Mutations at the interface between a nanobody and a DUF4286 family protein

A phenylalanine on a loop of the target lay among CDR1, CDR3 and framework side chains of the starting nanobody, and was the most distinctive residue of the site. The target was a DUF4286 family protein from Acidocella sp., or possibly one domain of it. All structures, and all judgements of whether binding rose or fell, were computed rather than measured.

Target sequence: SEEPEMPNTLMLVFTKPLSPELEGEYNEWYSNKHLWDLTGVPGVIAATRYSMAEAFVPPGAPDGPRNYLAIYEIEGDSAEDIQRFWDALIAGIGFGGVDASATLDFSTISVSFAVPITPRVTRG

Starting nanobody: QVQLVESGGGLVQPGGRLRLSCAASGFIFSRINVQWYRQSPGTERELVAAISSSGSSIDYGDSVKGRFTISRDNAKTTVYLEMNSLKPEDTATYYCSALWVFQPYWGRGTQVTVSS

The two are predicted to dock like this:
Amino acid sequence: SEEPEMPNTLMLVFTKPLSPELEGEYNEWYSNKHLWDLTGVPGVIAATRYSMAEAFVPPGAPDGPRNYLAIYEIEGDSAEDIQRFWDALIAGIGFGGVDASATLDFSTISVSFAVPITPRVTRG
Amino acid sequence: QVQLVESGGGLVQPGGRLRLSCAASGFIFSRINVQWYRQSPGTERELVAAISSSGSSIDYGDSVKGRFTISRDNAKTTVYLEMNSLKPEDTATYYCSALWVFQPYWGRGTQVTVSS
């Protein structure tokens, strides 16, 4: 039998705008510049943004934070691959650094990494 | 090693003024955005002022707009917060923060006390 290919690792970045007044500028910068800049960093395969503020909230669910989520697919499927990517990103290798906007709330940024433990499962 | 060090805090009477400094080292200073926050005991940290890496984008918290001015000096790798018309409600620990590659860095803070 053939071995299924594992999906790439993920970097999950939760952010929110500094204020409601800056939300438009924050989204414009993030979606139209920042996300694209990140796809140019070695190891980044793809990126997609999500809005948590507009998500359906099941009845009885507790109030959640008003956040945006950027999901980046990072080449590789292991903790070693994540470490290599992170070290390169911190060093600014290949791009002279990644720009950040003054519209971000620095006090609430959350970055997490996830390593795949199954292949992608589909009906199919 | 990156580091942020705030200075310039102190005790001042209402209506007075102070200038805070945030000295940055170890960063590529021209590429960092810097924000000032403040926090009083028992409250959440609140935004005071923000300045982009180029200095072209500046924002202020509603409670300080018109009284505080943020600026940066890239040659000295320092961001300033000029505080005028100080009020007792401005009493707080003031922190500067810089964002580098999704990671916020914080200084230890400087105390500002506005009291008669």
């Amino acid at each position: 039998s053939e071995e299924p290919e594992m999906p790439n690792t993920l970097m999950l970045v939760f952010t929110k705008p500094l204020s409601p007044e800056l939300e438009g500028e924050y989204n414009e910068w993030y979606s139209n510049k920042h996300l694209w800049d990140l796809t140019g960093v070695p190891g980044v395969i793809a990126a997609t943004r999500y809005s948590m503020a507009e998500a359906f909230v099941p009845p009885g669910a507790p109030d959640g934070p008003r956040n945006y989520l950027a999901i980046y697919e990072i080449e590789g499927d292991s903790a070693e691959d994540i470490q290599r990517f992170w070290d390169a990103l911190i060093a600014g290798i290949g791009f002279g650094g990644v720009d950040a906007s003054a519209t971000l709330d620095f006090s609430t940024i959350s970055v997490s990494f996830a390593v795949p433990i199954t292949p992608r499962v589909t009906r199919g | 090693q990156v580091q942020l060090v705030e200075s310039g805090g102190g005790l001042v009477q209402p209506g007075g003024r102070l200038r805070l400094s945030c000295a940055a080292s170890g960063f590529i200073f021209s590429r960092i955005n810097v924000q000032w926050y403040r926090q009083s005991p028992g409250t959440e940290r609140e935004l005071v002022a923000a300045i982009s890496s180029s200095g072209s984008s500046i924002d202020y918290g509603d409670s300080v707009k018109g009284r505080f001015t943020i600026s940066r000096d890239n040659a000295k790798t320092t961001v300033y917060l000029e505080m005028n018309s100080l009020k007792p409600e401005d009493t707080a620990t003031y922190y500067c923060s810089a964002l580098w590659v999704f990671q916020p860095y914080w200084g230890r803070g400087t105390q500002v006390t506005v009291s008669s």

Residues were numbered sequentially along each chain, not by an antibody scheme. The phenylalanine, target Phe106, belonged to a loop running from about Asp99 to Ile109. Nearby, the target's helices and strands formed a largely hydrophobic patch that included Val13, His34, Leu89, Ile90 and Val111, and this received the tip of the binder's CDR3. Each trial mutated the best design so far, termed the template.

Trial 1. The predicted effect of S97F+F102L on binding, judged against the template, was a large reduction. In CDR3, Phe102 had rested against target Met11, Val13, His34, Leu38, Leu89 and Val111, while Ser97 grazed target Phe106. The variant could not be placed reliably. Leucine may have underfilled the patch, or the new ring at 97 may have crowded the loop.

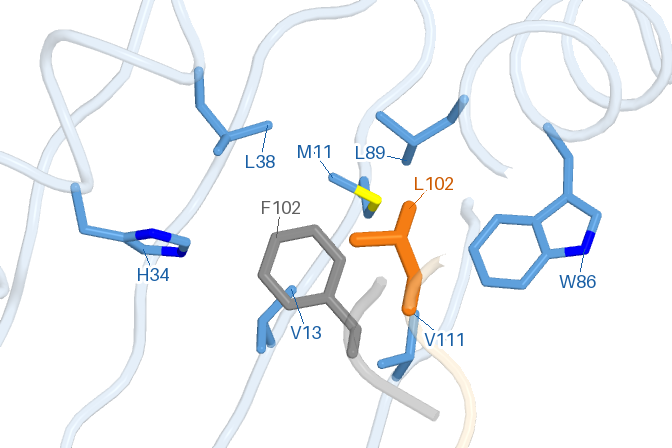
F102L, overlaid on the template's pose near target Val13, His34 and Leu89, with the old side chain gray, the new one orange and target residues blue. Each close-up shows one of several predicted models, with close polar atoms joined by dashes; the discussion ignores those that don't recur across predictions.

Trial 2. S52W+F102V was predicted to confer greatly diminished binding, and no dependable pose emerged. Valine offered much less hydrophobic surface than Phe102, while tryptophan added bulk in CDR2, where Ser52 had only brushed target Ala102. Either could have been responsible.

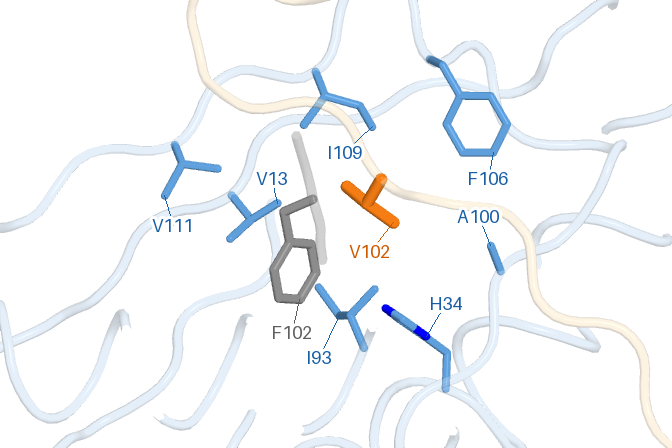
F102V with target Val13, His34, Phe106 and Val111.

Trial 3. With I58K+V101R+Q103I, the binder's engagement with the target was expected to be enhanced. In CDR3, Gln103 had scarcely reached target Trp86, whereas Ile103 lay against target Ile90, plausibly a better match for this nonpolar helix face. Arg101 kept valine's contact with Ile90 but not with Leu89, and CDR2 position 58 made no lasting contact in either form. Binder Phe102 exchanged target His34 for Trp86, and binder Gln35 gained a hydrogen bond to the target Phe106 backbone. All three mutations entered the template, their contributions unresolved.

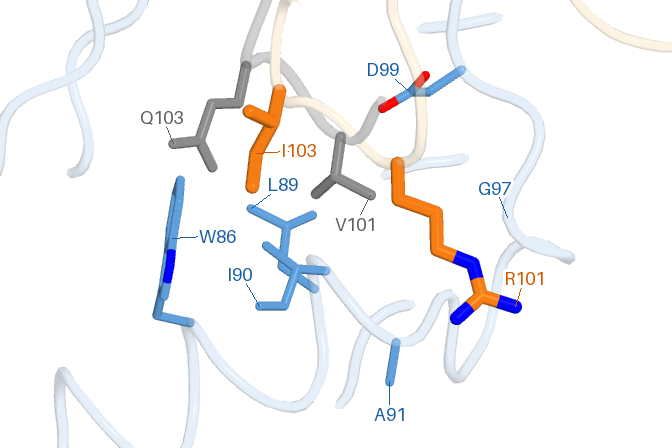
V101R+Q103I with target Trp86, Leu89 and Ile90.

Trial 4. According to the prediction, F102N made the binder much worse at holding the target. The ring had contacted target Val13, Trp86, Leu89 and Val111, and with a small amide in its place no convincing pose was found. This template evidently relied on Phe102, probably as a hydrophobic anchor.

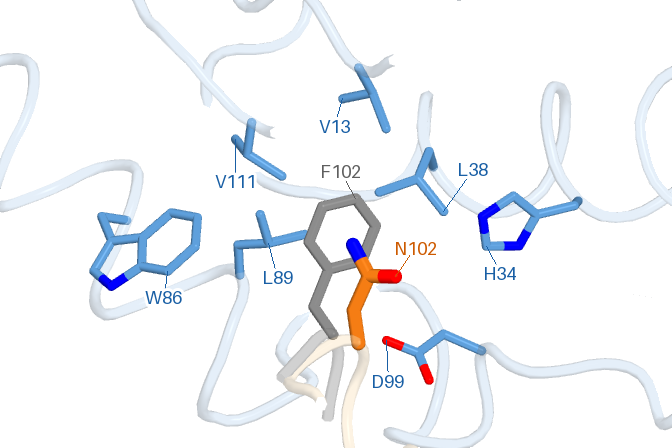
F102N, overlaid on the template's pose, with target Val13, Trp86, Leu89 and Val111.

Trial 5. The binder with S97L+R101A was a weaker predicted hit than the template. Leu97 reached target Phe106 and Ser107, and Ala101 still touched Ile90. However, binder Gln35 and Tyr37 lost their hydrogen bonds to the target Phe106 backbone, and binder Phe102 traded Trp86 for His34. The added bulk at 97 may have nudged the loop away from its polar partners.

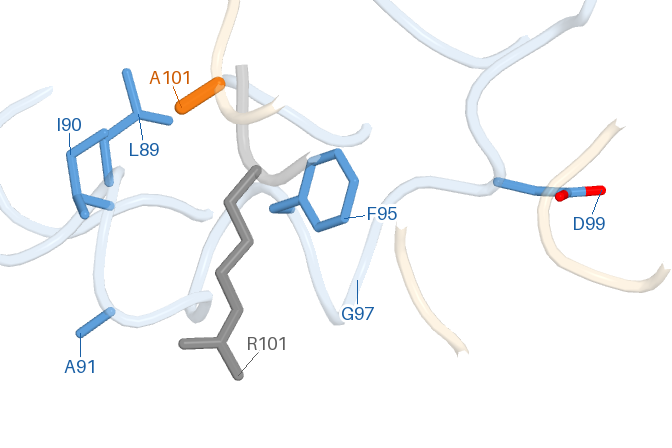
R101A with target Leu89, Ile90 and Phe95.

Trial 6. For S97N+L99V, the predicted outcome was a large loss of affinity, without a reliable pose. Leu99 of CDR3 had fitted against target Ala100, Phe106 and Ile109. The shorter, β-branched valine may have fallen short of them, although asparagine also placed a larger polar group beside Phe106.

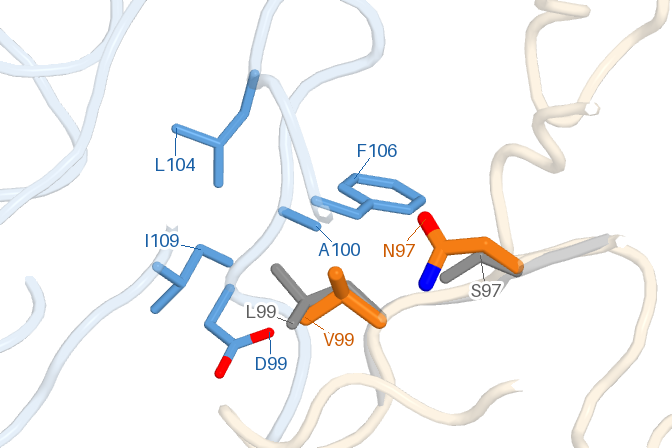
S97N+L99V, overlaid on the template's pose, with target Ala100, Phe106 and Ile109.

Trial 7. The computed effect of D59F+S97W was a steep reduction in binding. Asp59 of CDR2 had hydrogen-bonded to target Ser19 and leaned on Leu22. Phenylalanine could not supply that bond, and tryptophan may have been too large to sit beside target Phe106. The binder's position was too uncertain to distinguish these explanations.

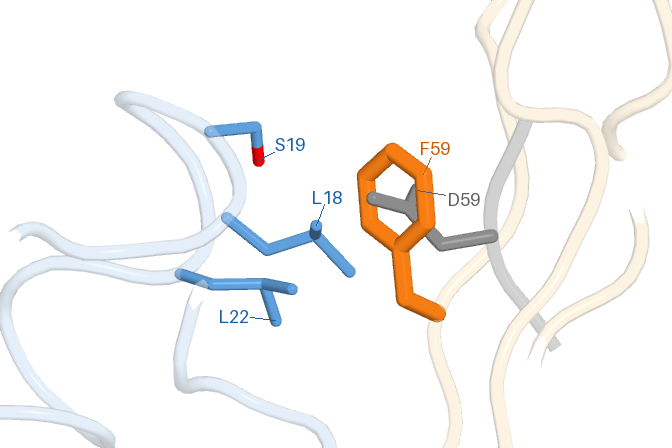
D59F with target Leu18, Ser19 and Leu22.

Trial 8. Judged against the template, S52P+L99I conferred much poorer predicted binding, leaving no trustworthy pose. Isoleucine preserved the size and hydrophobicity of Leu99 but moved its branch point, which may have spoiled the fit to target Phe106. Proline at 52, near target Ala102, could equally have distorted CDR2.

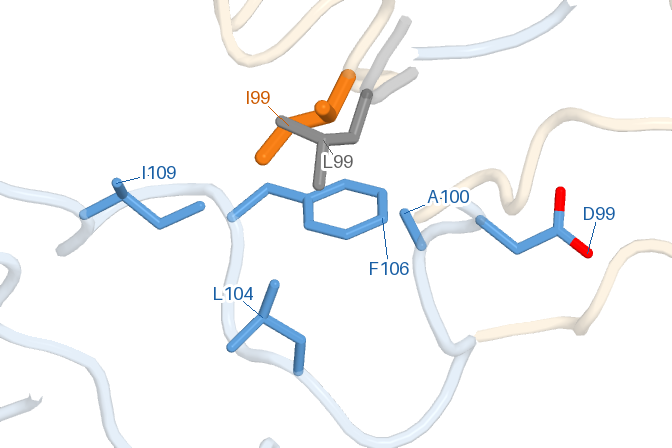
L99I with target Ala100, Leu104, Phe106 and Ile109.

Trial 9. On taking N33P+F102N, the binder was predicted to engage the target far more strongly. In CDR1, Asn33 had hydrogen-bonded to the target Ala100 backbone and touched Ala102, whereas Pro33 nestled against Ala100, Ser101, Ala102 and Phe106. The pose shifted, binder Ser53 formed a backbone-to-backbone hydrogen bond with target Ala100, and binder Gln35 moved a bond from the Phe106 backbone to that of Ala102. Of the ring's former partners, Asn102 kept only target Val13, but it hydrogen-bonded to His34. Since F102N alone had been strongly unfavorable on the same template, proline made the difference, perhaps by seating the target loop in a way that suited the amide. The pair was carried forward.

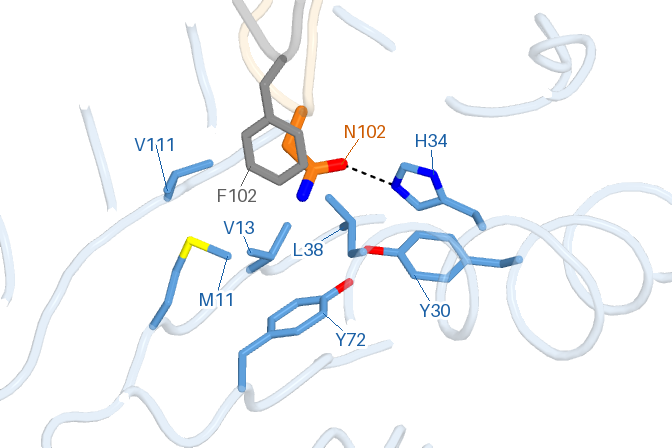
F102N with target Val13, Tyr30, His34 and Tyr72.

Trial 10. According to the prediction, S54H+I103Y+P104I left the binder far less able to hold the target. Ser54 of CDR2 had hydrogen-bonded to target Asp99, whereas histidine found no stable partner. Tyr103 kept target Trp86 but exchanged Val111 for Ile90, and Ile104 added Phe106 to proline's contact with Ile109. The extra packing apparently did not offset the lost polar contact or the loss of proline's rigidity in CDR3.

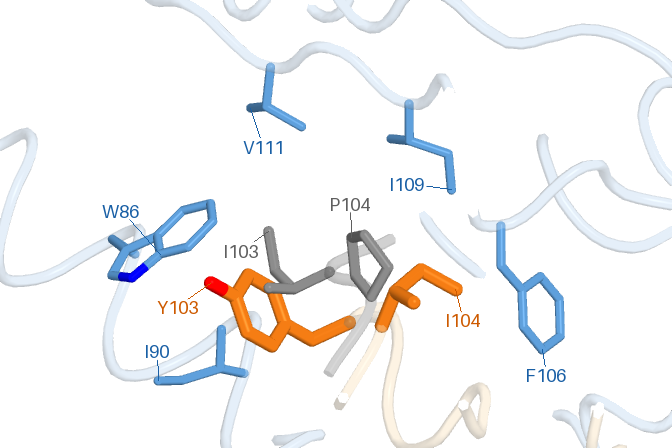
I103Y+P104I with target Trp86, Ile90, Phe106 and Ile109.

Trial 11. The binder with R31W+L99F was a far weaker predicted hit and had no credible pose. Leu99 had been lodged against target Leu104 and Phe106, where an aromatic ring may not have fitted. Arg31 of CDR1 had only skimmed target Gly97 and Ala100, but a contribution from tryptophan could not be excluded.

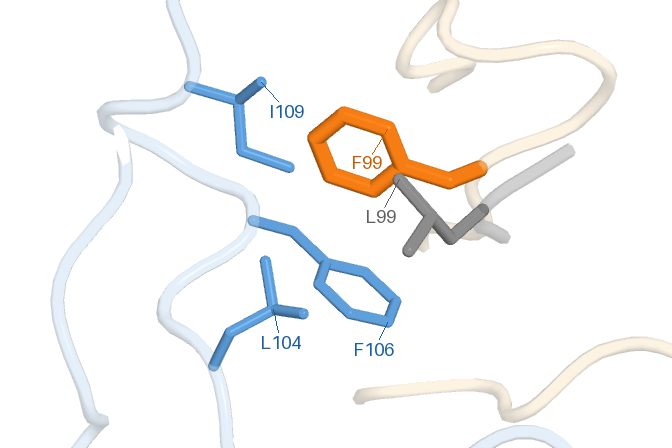
L99F, overlaid on the template's pose, with target Leu104, Phe106 and Ile109.

Trial 12. The predicted outcome of S52G+S54K+N102Y was a loss of affinity. Tyr102 kept asparagine's partners, added packing with target Leu38 and Leu89, and hydrogen-bonded to Tyr72. In CDR2, however, Gly52 hardly reached the target, Lys54 lost the bonds to target Asp99 despite its complementary charge, and Ser53 released target Ala100. A fuller patch seemingly could not compensate for a loosened CDR2.

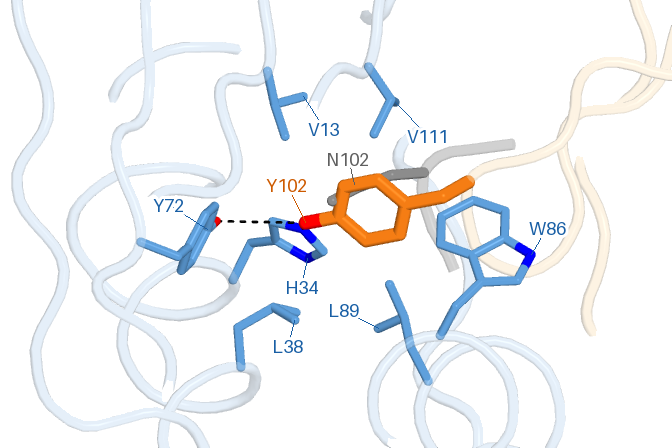
N102Y with target Val13, His34, Leu38, Tyr72 and Leu89.

Trial 13. The effect of S30N+L99A on modelled binding was a reduction. Position 30 of CDR1 had no persistent contact before or after. Ala99 retained target Phe106 but no longer reached Leu104, and binder Ser53 lost its hold on target Ala100. Truncating the leucine was the likelier cause, presumably because it left the loop less supported.

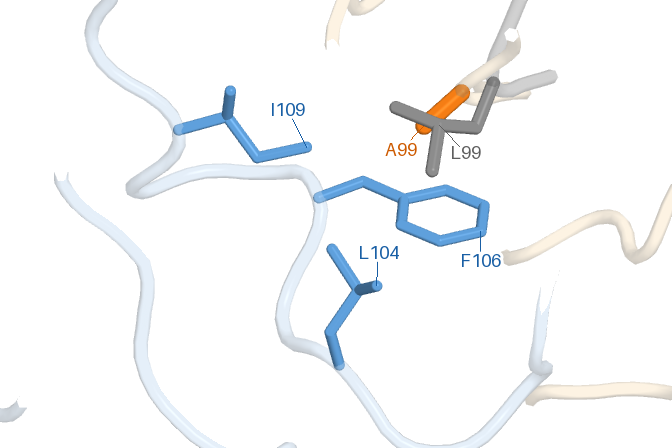
L99A with target Leu104, Phe106 and Ile109.

Trial 14. S56R+N102Y+I103L was predicted to confer diminished binding. Tyr102 gave up target Val13 and His34 for Leu38, Val41, Leu89 and Phe95, while Leu103 kept Trp86 but left Val111 for Leu89 and Ile90. In CDR2, Arg56 lost serine's faint contact with target Asp99. Binder Ser53 and Trp100 lost hydrogen bonds to the backbones of target Ala100 and Ile90, respectively, suggesting that the new packing came at the expense of backbone alignment.

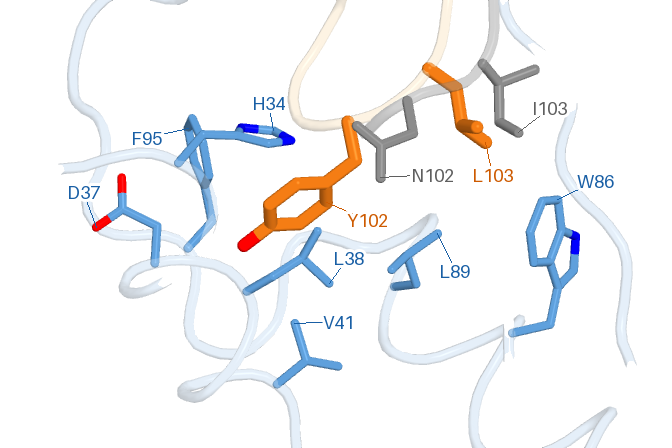
N102Y+I103L with target Leu38, Val41, Trp86, Leu89 and Phe95.

Trial 15. With Q35F+A98V, engagement with the target was expected to be severely impaired, and the pose became indeterminate. Gln35 of CDR1 had lain against target Leu18 and Phe106 while hydrogen-bonding to the backbones of Ala102 and Leu104, which a phenyl ring could not do. Valine also enlarged CDR3 position 98, on the fringe of target Phe106, so the cause was not isolated.

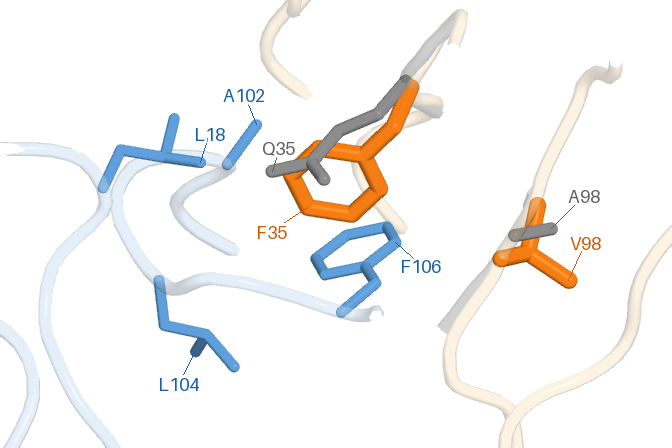
Q35F+A98V, overlaid on the template's pose, with target Leu18, Ala102, Leu104 and Phe106.

Trial 16. According to the prediction, R101V made the binder better at holding the target. Valine kept arginine's contacts with target Leu89 and Phe95 and added Ile90, while binder Arg31 gained a hydrogen bond to the Phe95 backbone. A compact nonpolar side chain probably suited this surface better than a long, charged one. The mutation was retained, restoring the starting residue and suggesting that arginine had not driven the gain in trial 3.

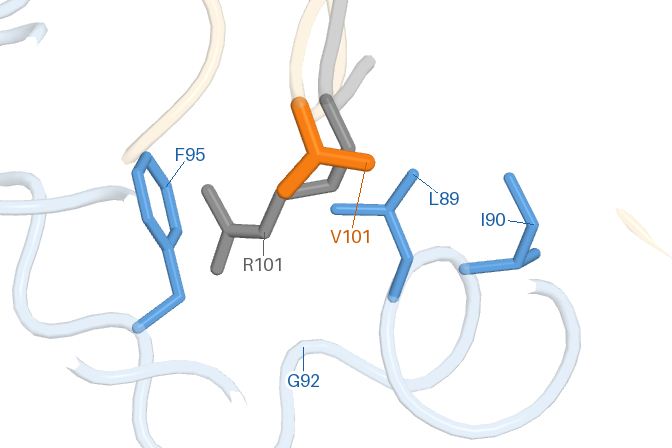
R101V with target Leu89, Ile90, Gly92 and Phe95.

Trial 17. The binder with P33K+I51R was a much weaker predicted hit, for which no secure pose was obtained. Lysine replaced the compact ring that had met target Ala100, Ser101, Ala102 and Phe106. Arginine replaced CDR2 Ile51, which lay only marginally against target Ala102 and commonly supports the nanobody core. Either charge may have been disruptive.

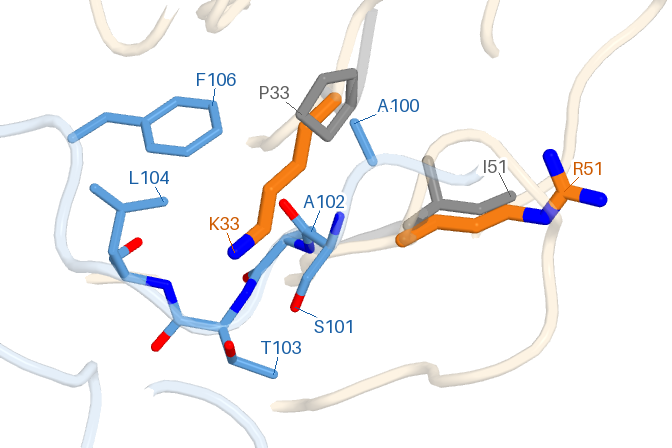
P33K+I51R, overlaid on the template's pose, with target Ala100, Ser101, Ala102 and Phe106.

Trial 18. For P104L, the predicted outcome was a large loss of affinity. Leucine touched target Phe106 and Ile109 just as proline had, so its own contacts did not explain the result. Elsewhere, binder Ser97 and Trp106 lost target Phe106, and Ile103 slid from target Val111 to Ile90, although Ser54 gained a bond to target Asp99. Proline probably served to hold CDR3 in shape.

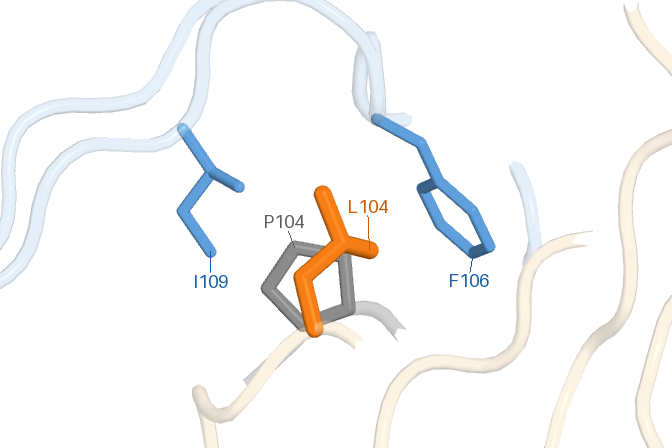
P104L with target Phe106 and Ile109.

The best design was that of trial 16, which differed from the start by N33P+I58K+F102N+Q103I. Its predicted binding was far better than that of the starting nanobody, and its interface was modelled with confidence.

Final nanobody: QVQLVESGGGLVQPGGRLRLSCAASGFIFSRIPVQWYRQSPGTERELVAAISSSGSSKDYGDSVKGRFTISRDNAKTTVYLEMNSLKPEDTATYYCSALWVNIPYWGRGTQVTVSS

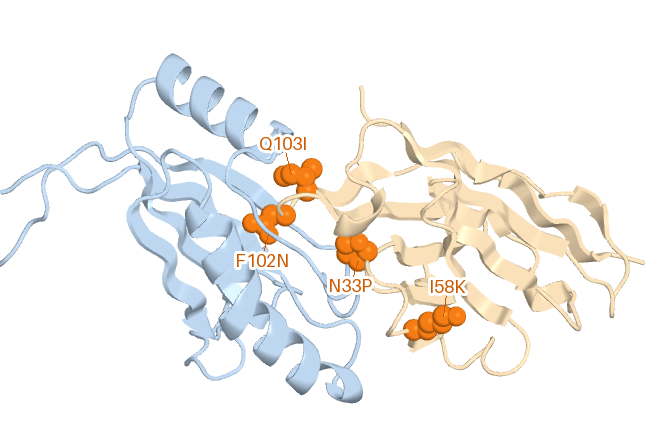
The final complex, with the target pale blue, the binder pale orange and side chains that differ from the start as orange spheres.

The predictions favored a binder that fitted closely around the target's Phe106 loop. Binder Pro33, Leu99, Pro104 and Trp106 supplied nonpolar packing, while Gln35, Tyr37 and Ser53 hydrogen-bonded to the loop backbone. Against the target's Trp86–Phe95 stretch, they favored hydrophobic residues at binder positions 100, 101 and 103, namely tryptophan, valine and isoleucine. The preference at binder position 102 depended on context: phenylalanine was favored over asparagine alongside Asn33, yet asparagine bonded to target His34 served well alongside Pro33.

The predictions argued most directly against replacing binder Pro104 with leucine or keeping arginine at 101 in the final pose. Every variant that enlarged binder Ser97, replaced Leu99 or altered the CDR2 serines also fared worse, although each carried other mutations. Overall, added bulk was disfavored where it came with the loss of hydrogen bonds to the target loop.